# Side-chain edits at a nanobody interface with an archaeal RNA-binding protein

An exposed strand edge beside a nonpolar patch poses two chemical problems at once. Its backbone amides and carbonyls need precisely aligned hydrogen-bond partners, while the neighbouring side chains need a complementary surface that excludes water. Here the site belongs to an RNA-binding protein from a Thermoplasmata archaeon, possibly one domain of it, and the binder is a nanobody.

Target sequence: MATGPAHVLEQALHQRVSLVLKDGRTISGELLGMDEHLNLVLDHSEETTAERTRRLGRLIVRGSSITSLFAPGGMPAKAP

Starting nanobody: EVQLVESGGGLVQAGGSLRLSCAASGFISEDTYITWYRQAPGKEREWVAAIARGGFTLYADSVKGRFTISRDNSKNTVYLQMNSLKPEDTAVYYCNVETPLQIGGRGDYWGQGTQVTVSS

The predicted pose of the binder on its target:
């Protein structure tokens, strides 16, 4: 079982999420998984810059490179 | 045992701001995962913001750009700054803390909540 990630991040699995990286890049993609270090696997990923959108496919994003993650709608929490 | 006390809720006009605090006894470290949830009457509890190890933050799209989660390790406290509040933000807000995995599983702790009411 991964440590660190809260139940909240598990509820974002299979959702399309947006990431803001520490270097300022924005990447979106479907969240396929994560590990105990908060490294993420995205699929159908796209990187967006002011000039263009690049399709990146499946990739691994290091947790240490992420500033923020945004997910569509707050998923209902399980009871405590 | 971790005890959590939320504070900072209240009545505010739409467009206003509130800052919620979640003060914890004893167990908050860089390894804890802290989440703010909210629950409006008749609705399921939903997450709105979380902060994890290394300062990695998560936000629901519904609060993107309006809410900011932060922590002050010297005060063992987590904050939720809520700006540009809307009537649909009306809810009881709960702080949740997950401690690192231990023998027998994770610790999972909740506060009693603080009411936020946003009038139009």
């Amino acid at each position: 079982m991964a440590t660190g990630p809260a139940h909240v991040l598990e509820q974002a699995l299979h959702q399309r999420v947006s990431l803001v990286l520490k270097d300022g890049r924005t990447i979106s993609g479907e969240l396929l998984g994560m590990d105990e270090h908060l490294n993420l696997v995205l699929d159908h990923s796209e990187e967006t810059t002011a000039e263009r959108t690049r399709r990146l496919g499946r990739l691994i994003v290091r947790g240490s490179s992420i500033t923020s993650l945004f997910a569509p709608g707050g998923m209902p929490a399980k009871a405590p | 045992e971790v005890q959590l006390v939320e504070s900072g809720g209240g009545l505010v006009q739409a467009g206003g701001s509130l800052r919620l605090s979640c003060a914890a006894s004893g167990f908050i470290s860089e390894d804890t995962y802290i989440t703010w949830y909210r629950q409006a009457p008749g609705k399921e509890r939903e997450w709105v913001a979380a902060i994890a190890r290394g300062g990695f933050t998560l936000y629901a799209d519904s609060v993107k750009g309006r809410f900011t989660i932060s922590r002050d390790n010297s005060k063992n406290t987590v904050y939720l700054q809520m700006n540009s509040l809307k009537p649909e933000d009306t809810a009881v807000y709960y702080c949740n803390v997950e401690t690192p995995l231990q023998i027998g599983g994770r610790g999972d702790y909740w506060g009693q909540g603080t009411q936020v009411t946003v009038s139009s």

All structures and outcomes below are computed predictions, not measurements. Residues are numbered sequentially along each chain, without an antibody numbering scheme.

In the starting model, the binder's Thr57, Tyr59 and Asp61 pair through their backbones with the target strand at Thr67, Leu69 and Ala71. The binder's Phe56 and Leu58 cover adjacent aliphatic residues, and its Tyr33 rests against target Pro5 and Ala6. Each variant is made from the best design so far, called the template.

## Y33F+E98Q+R106L

Due to Y33F+E98Q+R106L, the predicted interaction is severely undermined. The binder loses the Tyr33 hydroxyl in CDR1 and two CDR3 charges, including that of Arg106, which hydrogen-bonds to the backbone of target Pro5. The variant cannot be placed reliably, so these losses cannot be weighed separately.

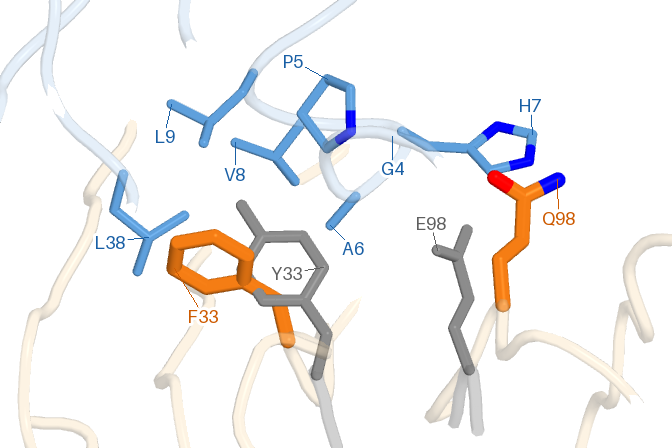
Binder edits Y33F and E98Q near target Pro5, Ala6 and His7, with old side chains gray, new ones orange and target residues blue. The close-ups each come from a single predicted structure, whose polar contacts are dashed; a bond that most other predictions lack is treated as absent in the text.

## F56Y+Y59F+Q102M

The F56Y+Y59F+Q102M variant is predicted to bind the target better. In CDR2, Phe56 lies against target Leu38, Ile66 and Leu69. Tyr56 exchanges the Leu69 contact for Gly63 and adds a hydrogen bond to the Leu38 backbone, plausibly anchoring the ring without sacrificing its nonpolar face.

The binder's Phe59 preserves the strand pairing and the contact with target Phe70, while Met102 in CDR3 makes no lasting contact. Elsewhere, binder Leu58 reaches target Pro5 and binder Asp108 bonds to target Thr3. Although no edit is isolated, all three are carried forward as the new template.

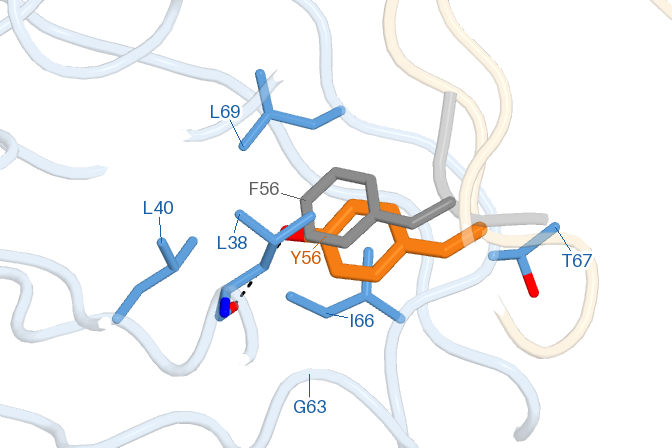
F56Y among target Leu38, Gly63, Ile66 and Leu69.

## L58M+P100L+L101F

In terms of predicted binding, the L58M+P100L+L101F variant is greatly impaired. The template's Leu58 touches target Pro5, Leu9 and Leu69, whereas neither CDR3 residue engages the target steadily. Removing a proline could loosen that loop, but no dependable complex emerges to show the cause.

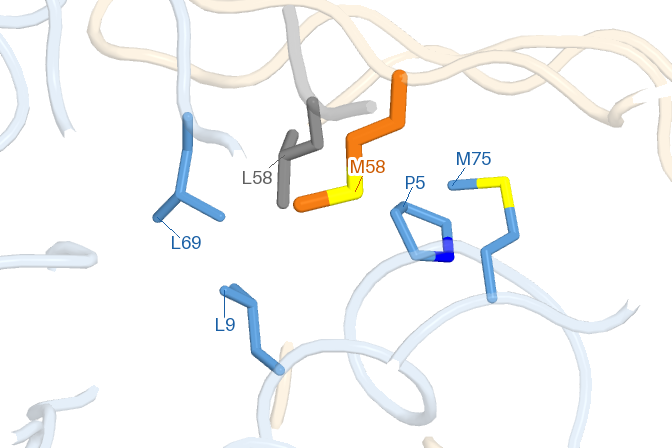
L58M beside target Pro5, Leu9, Leu69 and Met75.

## G55R+L58M+L101F+G104F

It seems that G55R+L58M+L101F+G104F, when placed in the template, is favorable to predicted binding. Where Gly55 in CDR2 only grazes target Thr67, Arg55 lies against target Leu38, perhaps through its aliphatic stem. Met58 keeps leucine's partners, and neither new CDR3 phenylalanine makes steady contact. Binder Tyr33 gains target Leu38 and binder Tyr56 gains target Thr67 and Leu69, although the bond to target Thr3 is lost.

This variant becomes the template. Because it shares L58M+L101F with the preceding one, P100L is the likelier cause of that decline, unless G55R or G104F compensates here.

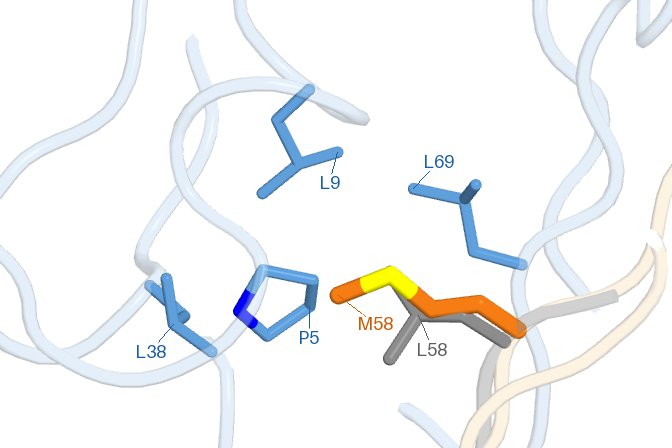
L58M with target Pro5, Leu9, Leu38 and Leu69.

## Y33V+R55Y+P100Y

The Y33V+R55Y+P100Y change sharply hurts predicted binding, leaving no reliable pose. The template's Tyr33 spans target Gly4, Pro5 and Leu38, probably beyond valine's reach. The other edits put a rigid ring in place of arginine beside Leu38 and again remove the CDR3 proline.

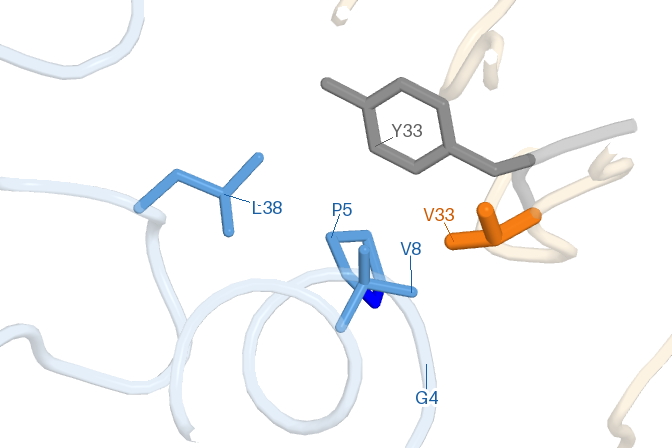
Y33V near target Gly4, Pro5, Val8 and Leu38.

## Y33M+T57N+E98D

Due to Y33M+T57N+E98D, the modelled interaction is strongly undermined. Binder Thr57 pairs with the backbone of target Thr67 and Leu69 and also hydrogen-bonds to Ser68, but Asn57 keeps only the Leu69 pairing. Threonine's short, branched, hydroxyl-bearing side chain may suit this strand edge better.

Binder Met33 retains target Pro5 and finds Val8, but loses Gly4 and Leu38. Shortening binder Glu98 to aspartate trades a hydrogen bond and packing with target His7 for a salt bridge to target Lys78, which apparently cannot offset the combined losses.

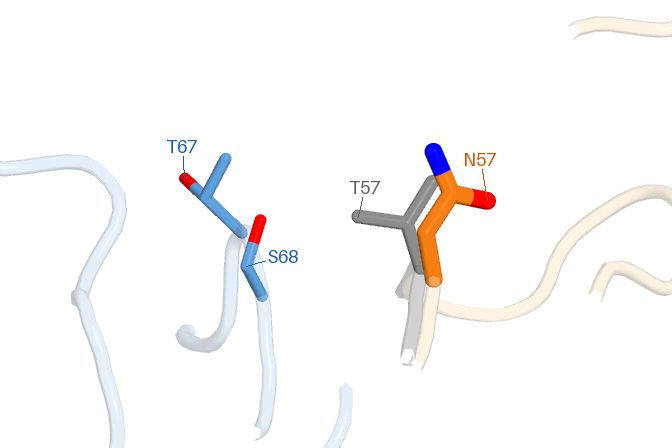
T57N beside target Thr67 and Ser68.

## T35P+A50L+F59Y

The T35P+A50L+F59Y variant is expected to bind the target far worse, and its placement is uncertain. Binder Thr35 and Ala50 merely brush target Pro5, and Tyr59 pairs normally in the starting design, so contacts explain little. Proline may disturb the nanobody's own strand, or leucine may crowd its neighbours.

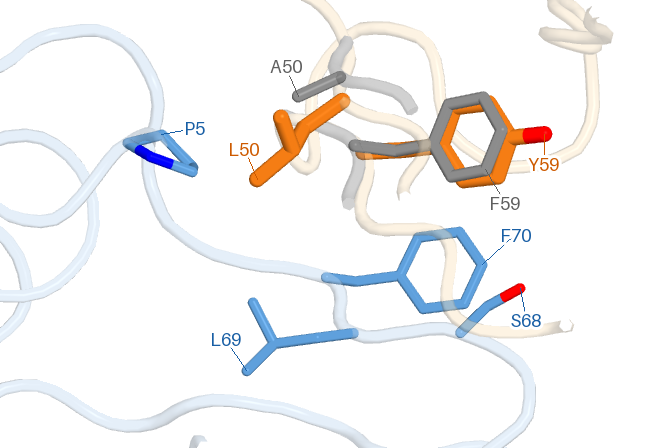
F59Y and A50L laid onto the template's pose, with target Pro5, Ser68, Leu69 and Phe70.

## Y33G+R55G+Y56R+F59Y

In computed binding, the Y33G+R55G+Y56R+F59Y variant is heavily impaired. Binder Tyr33, Arg55 and Tyr56 surround target Leu38 in the template. Deleting two side chains and making the third cationic probably dismantles this cover, though no trustworthy structure confirms it.

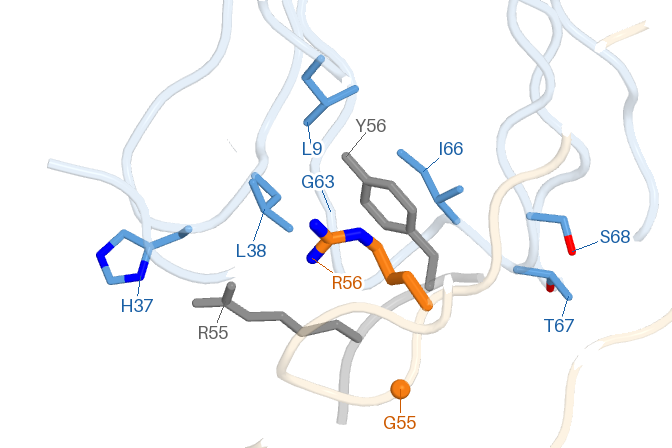
Y56R and R55G laid onto the template's pose, near target Leu38, Gly63, Ile66 and Thr67.

## Y33K+R55I+Y56K+F59L

Placed in the template, Y33K+R55I+Y56K+F59L appears highly unfavorable to predicted binding. Lysines replace the rings lying on target Pro5, Leu38 and Ile66, where burying charge should be costly, and the binder also loses its aromatic partner for target Phe70. The new contacts remain unresolved.

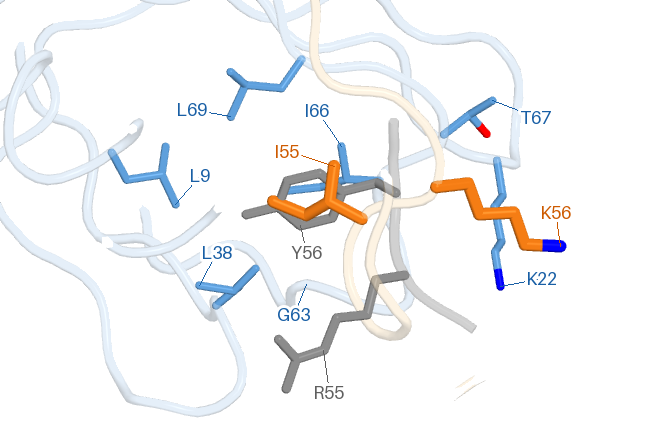
Y56K and R55I with target Leu38, Ile66, Thr67 and Leu69.

## Y33F+M58L+F59Y

The Y33F+M58L+F59Y change greatly hurts predicted binding and yields no settled pose. The two CDR2 edits restore starting residues that fit the initial interface. Suspicion therefore falls on the hydroxyl of binder Tyr33, although it has no modelled hydrogen bond to the target that would explain its importance.

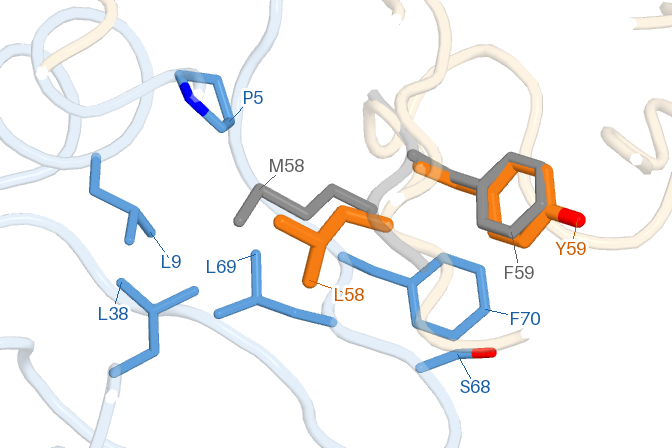
M58L and F59Y laid onto the template's pose, beside target Pro5, Leu9, Leu69 and Phe70.

## R55G+M58N+F59Y+G107W

With R55G+M58N+F59Y+G107W, the computed interaction is badly undermined, and no clear arrangement emerges. Asparagine would bring a polar amide where methionine meets nonpolar target Pro5, Leu9 and Leu69, while glycine forfeits arginine's contact with target Leu38. Binder Gly107 has no steady partner, but tryptophan could reshape CDR3.

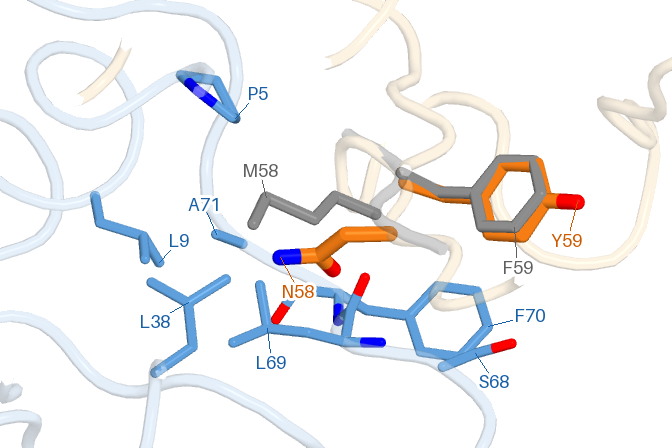
M58N and F59Y laid onto the template's pose, among target Pro5, Leu9, Leu69 and Phe70.

## Y33F+Y56H+F59W

The Y33F+Y56H+F59W variant is predicted to bind much worse, with no convincing pose, so aromatic character alone seems insufficient. Histidine may be too short to reproduce the bond from binder Tyr56 to target Leu38, and tryptophan may fit poorly against target Phe70. The binder's Tyr33 hydroxyl is also missing again.

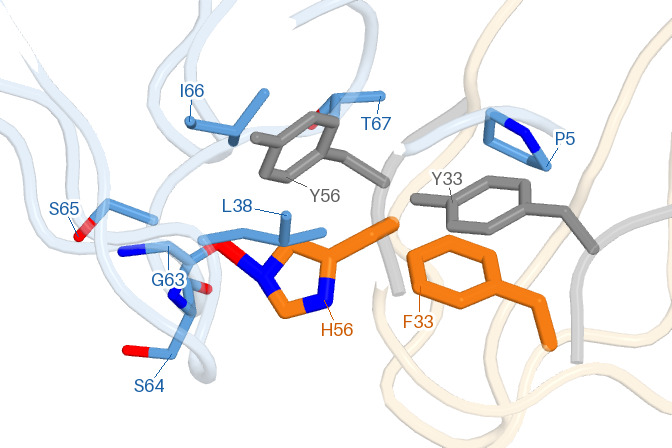
Y56H and Y33F near target Pro5, Leu38, Gly63 and Ile66.

## R55G+Y56S+M58N+F59Y

As to modelled binding, the R55G+Y56S+M58N+F59Y variant is severely impaired. Small or polar residues replace the CDR2 side chains covering target Leu9, Leu38, Ile66 and Leu69. The absence of a dependable pose suggests that backbone pairing needs this nonpolar support.

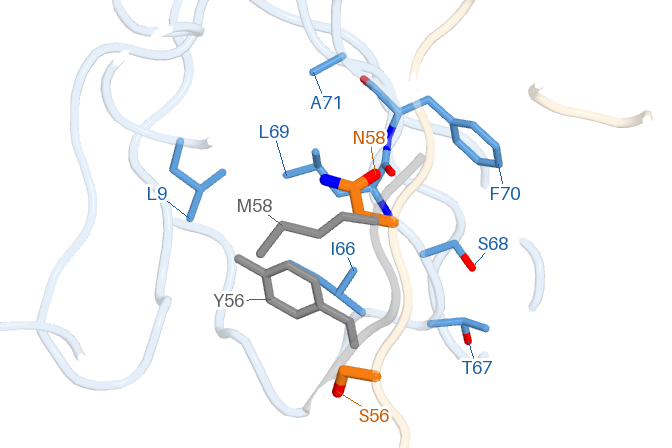
Y56S and M58N laid onto the template's pose, with target Leu9, Ile66, Thr67 and Leu69.

## A50W+T57Y+M58L+F59Y

It seems that A50W+T57Y+M58L+F59Y is very unfavorable to predicted binding. Alongside two reversions, it puts large rings at two compact CDR2 positions. Tyrosine probably cannot reproduce threonine's bonds to target Thr67 and Ser68, and tryptophan may lack room near target Pro5, but the variant's geometry is uncertain.

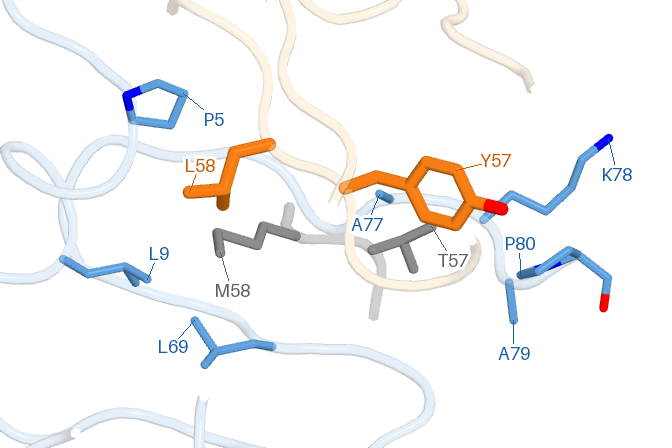
M58L and T57Y with target Pro5, Leu9, Leu69 and Ala77 through Pro80.

## Y33L+T35Y+F59L

The Y33L+T35Y+F59L change badly hurts expected binding. Branched leucines replace the flat rings facing target Pro5 and Phe70, while a bulky tyrosine enters CDR1 where threonine only skims Pro5. Poor shape matching is plausible, though no reliable complex is available to show it.

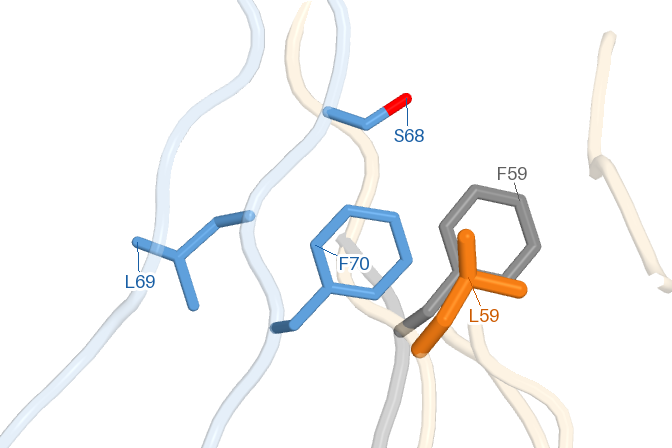
F59L beside target Ser68, Leu69 and Phe70.

## Y33L+R55H+T57S+P100S

Due to Y33L+R55H+T57S+P100S, the predicted interaction is greatly weakened and its geometry undefined. Serine keeps the hydroxyl of binder Thr57 but lacks the branching that favors a strand conformation. That effect cannot be separated from altering two partners of target Leu38 and removing the CDR3 proline.

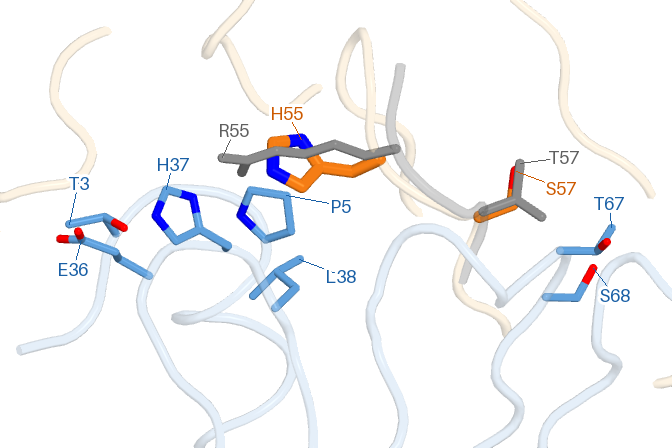
T57S and R55H near target Leu38, Thr67 and Ser68.

## D31E+Y56S+T57V+F59V

The D31E+Y56S+T57V+F59V variant is computed to bind far worse and cannot be positioned with confidence. Binder Asp31 in CDR1 has no steady contact, so the CDR2 edits are likelier causes. Val57 mimics threonine's shape without its hydroxyl, while Ser56 and Val59 give up the rings against target Leu38 and Phe70.

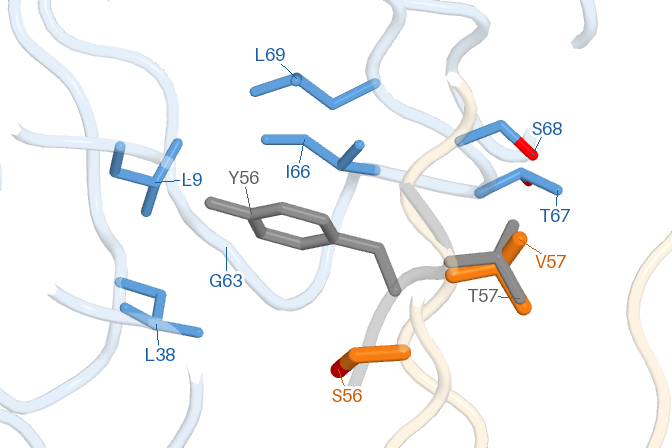
Y56S and T57V laid onto the template's pose, among target Leu38, Ile66, Thr67 and Ser68.

## The resulting design and what the target favors

The best design is the template formed by F56Y+Y59F+Q102M followed by G55R+L58M+L101F+G104F. It is predicted to bind far better than the starting nanobody, through a confidently modelled interface.

Final nanobody: EVQLVESGGGLVQAGGSLRLSCAASGFISEDTYITWYRQAPGKEREWVAAIARGRYTMFADSVKGRFTISRDNSKNTVYLQMNSLKPEDTAVYYCNVETPFMIFGRGDYWGQGTQVTVSS

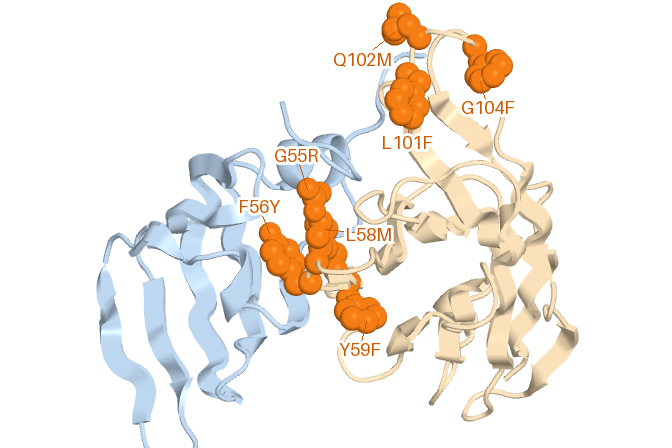
The whole final complex, with the target pale blue, the binder pale orange and side chains that differ from the start as orange spheres.

The predictions favor a binder that extends the target's strand and covers the nonpolar patch beside it. Binder Thr57, Phe59 and Asp61 supply the backbone pairing, with threonine offering both branching and a hydroxyl, and phenylalanine meeting target Phe70. The patch appears to suit a tyrosine at binder position 56 that reaches the backbone of target Leu38, methionine or leucine at 58, arginine's long side chain at 55, and tyrosine at 33. Around this core, binder Trp47 lies against target Val8 and Ala71, binder Lys64 against target Phe70, and binder Glu98 bonds to target His7.

The predictions disfavor combinations that put small or charged residues at binder position 56, a polar amide at 58, proline or a large ring at 35, or added bulk at 50. Every variant replacing binder Tyr33, Thr57 or Pro100 also fares far worse, although the proline scarcely meets the target. Since the edits always come in groups, these preferences are inferences, and the best-supported course is to keep those three residues while preserving both the strand pairing and the cover over target Leu38.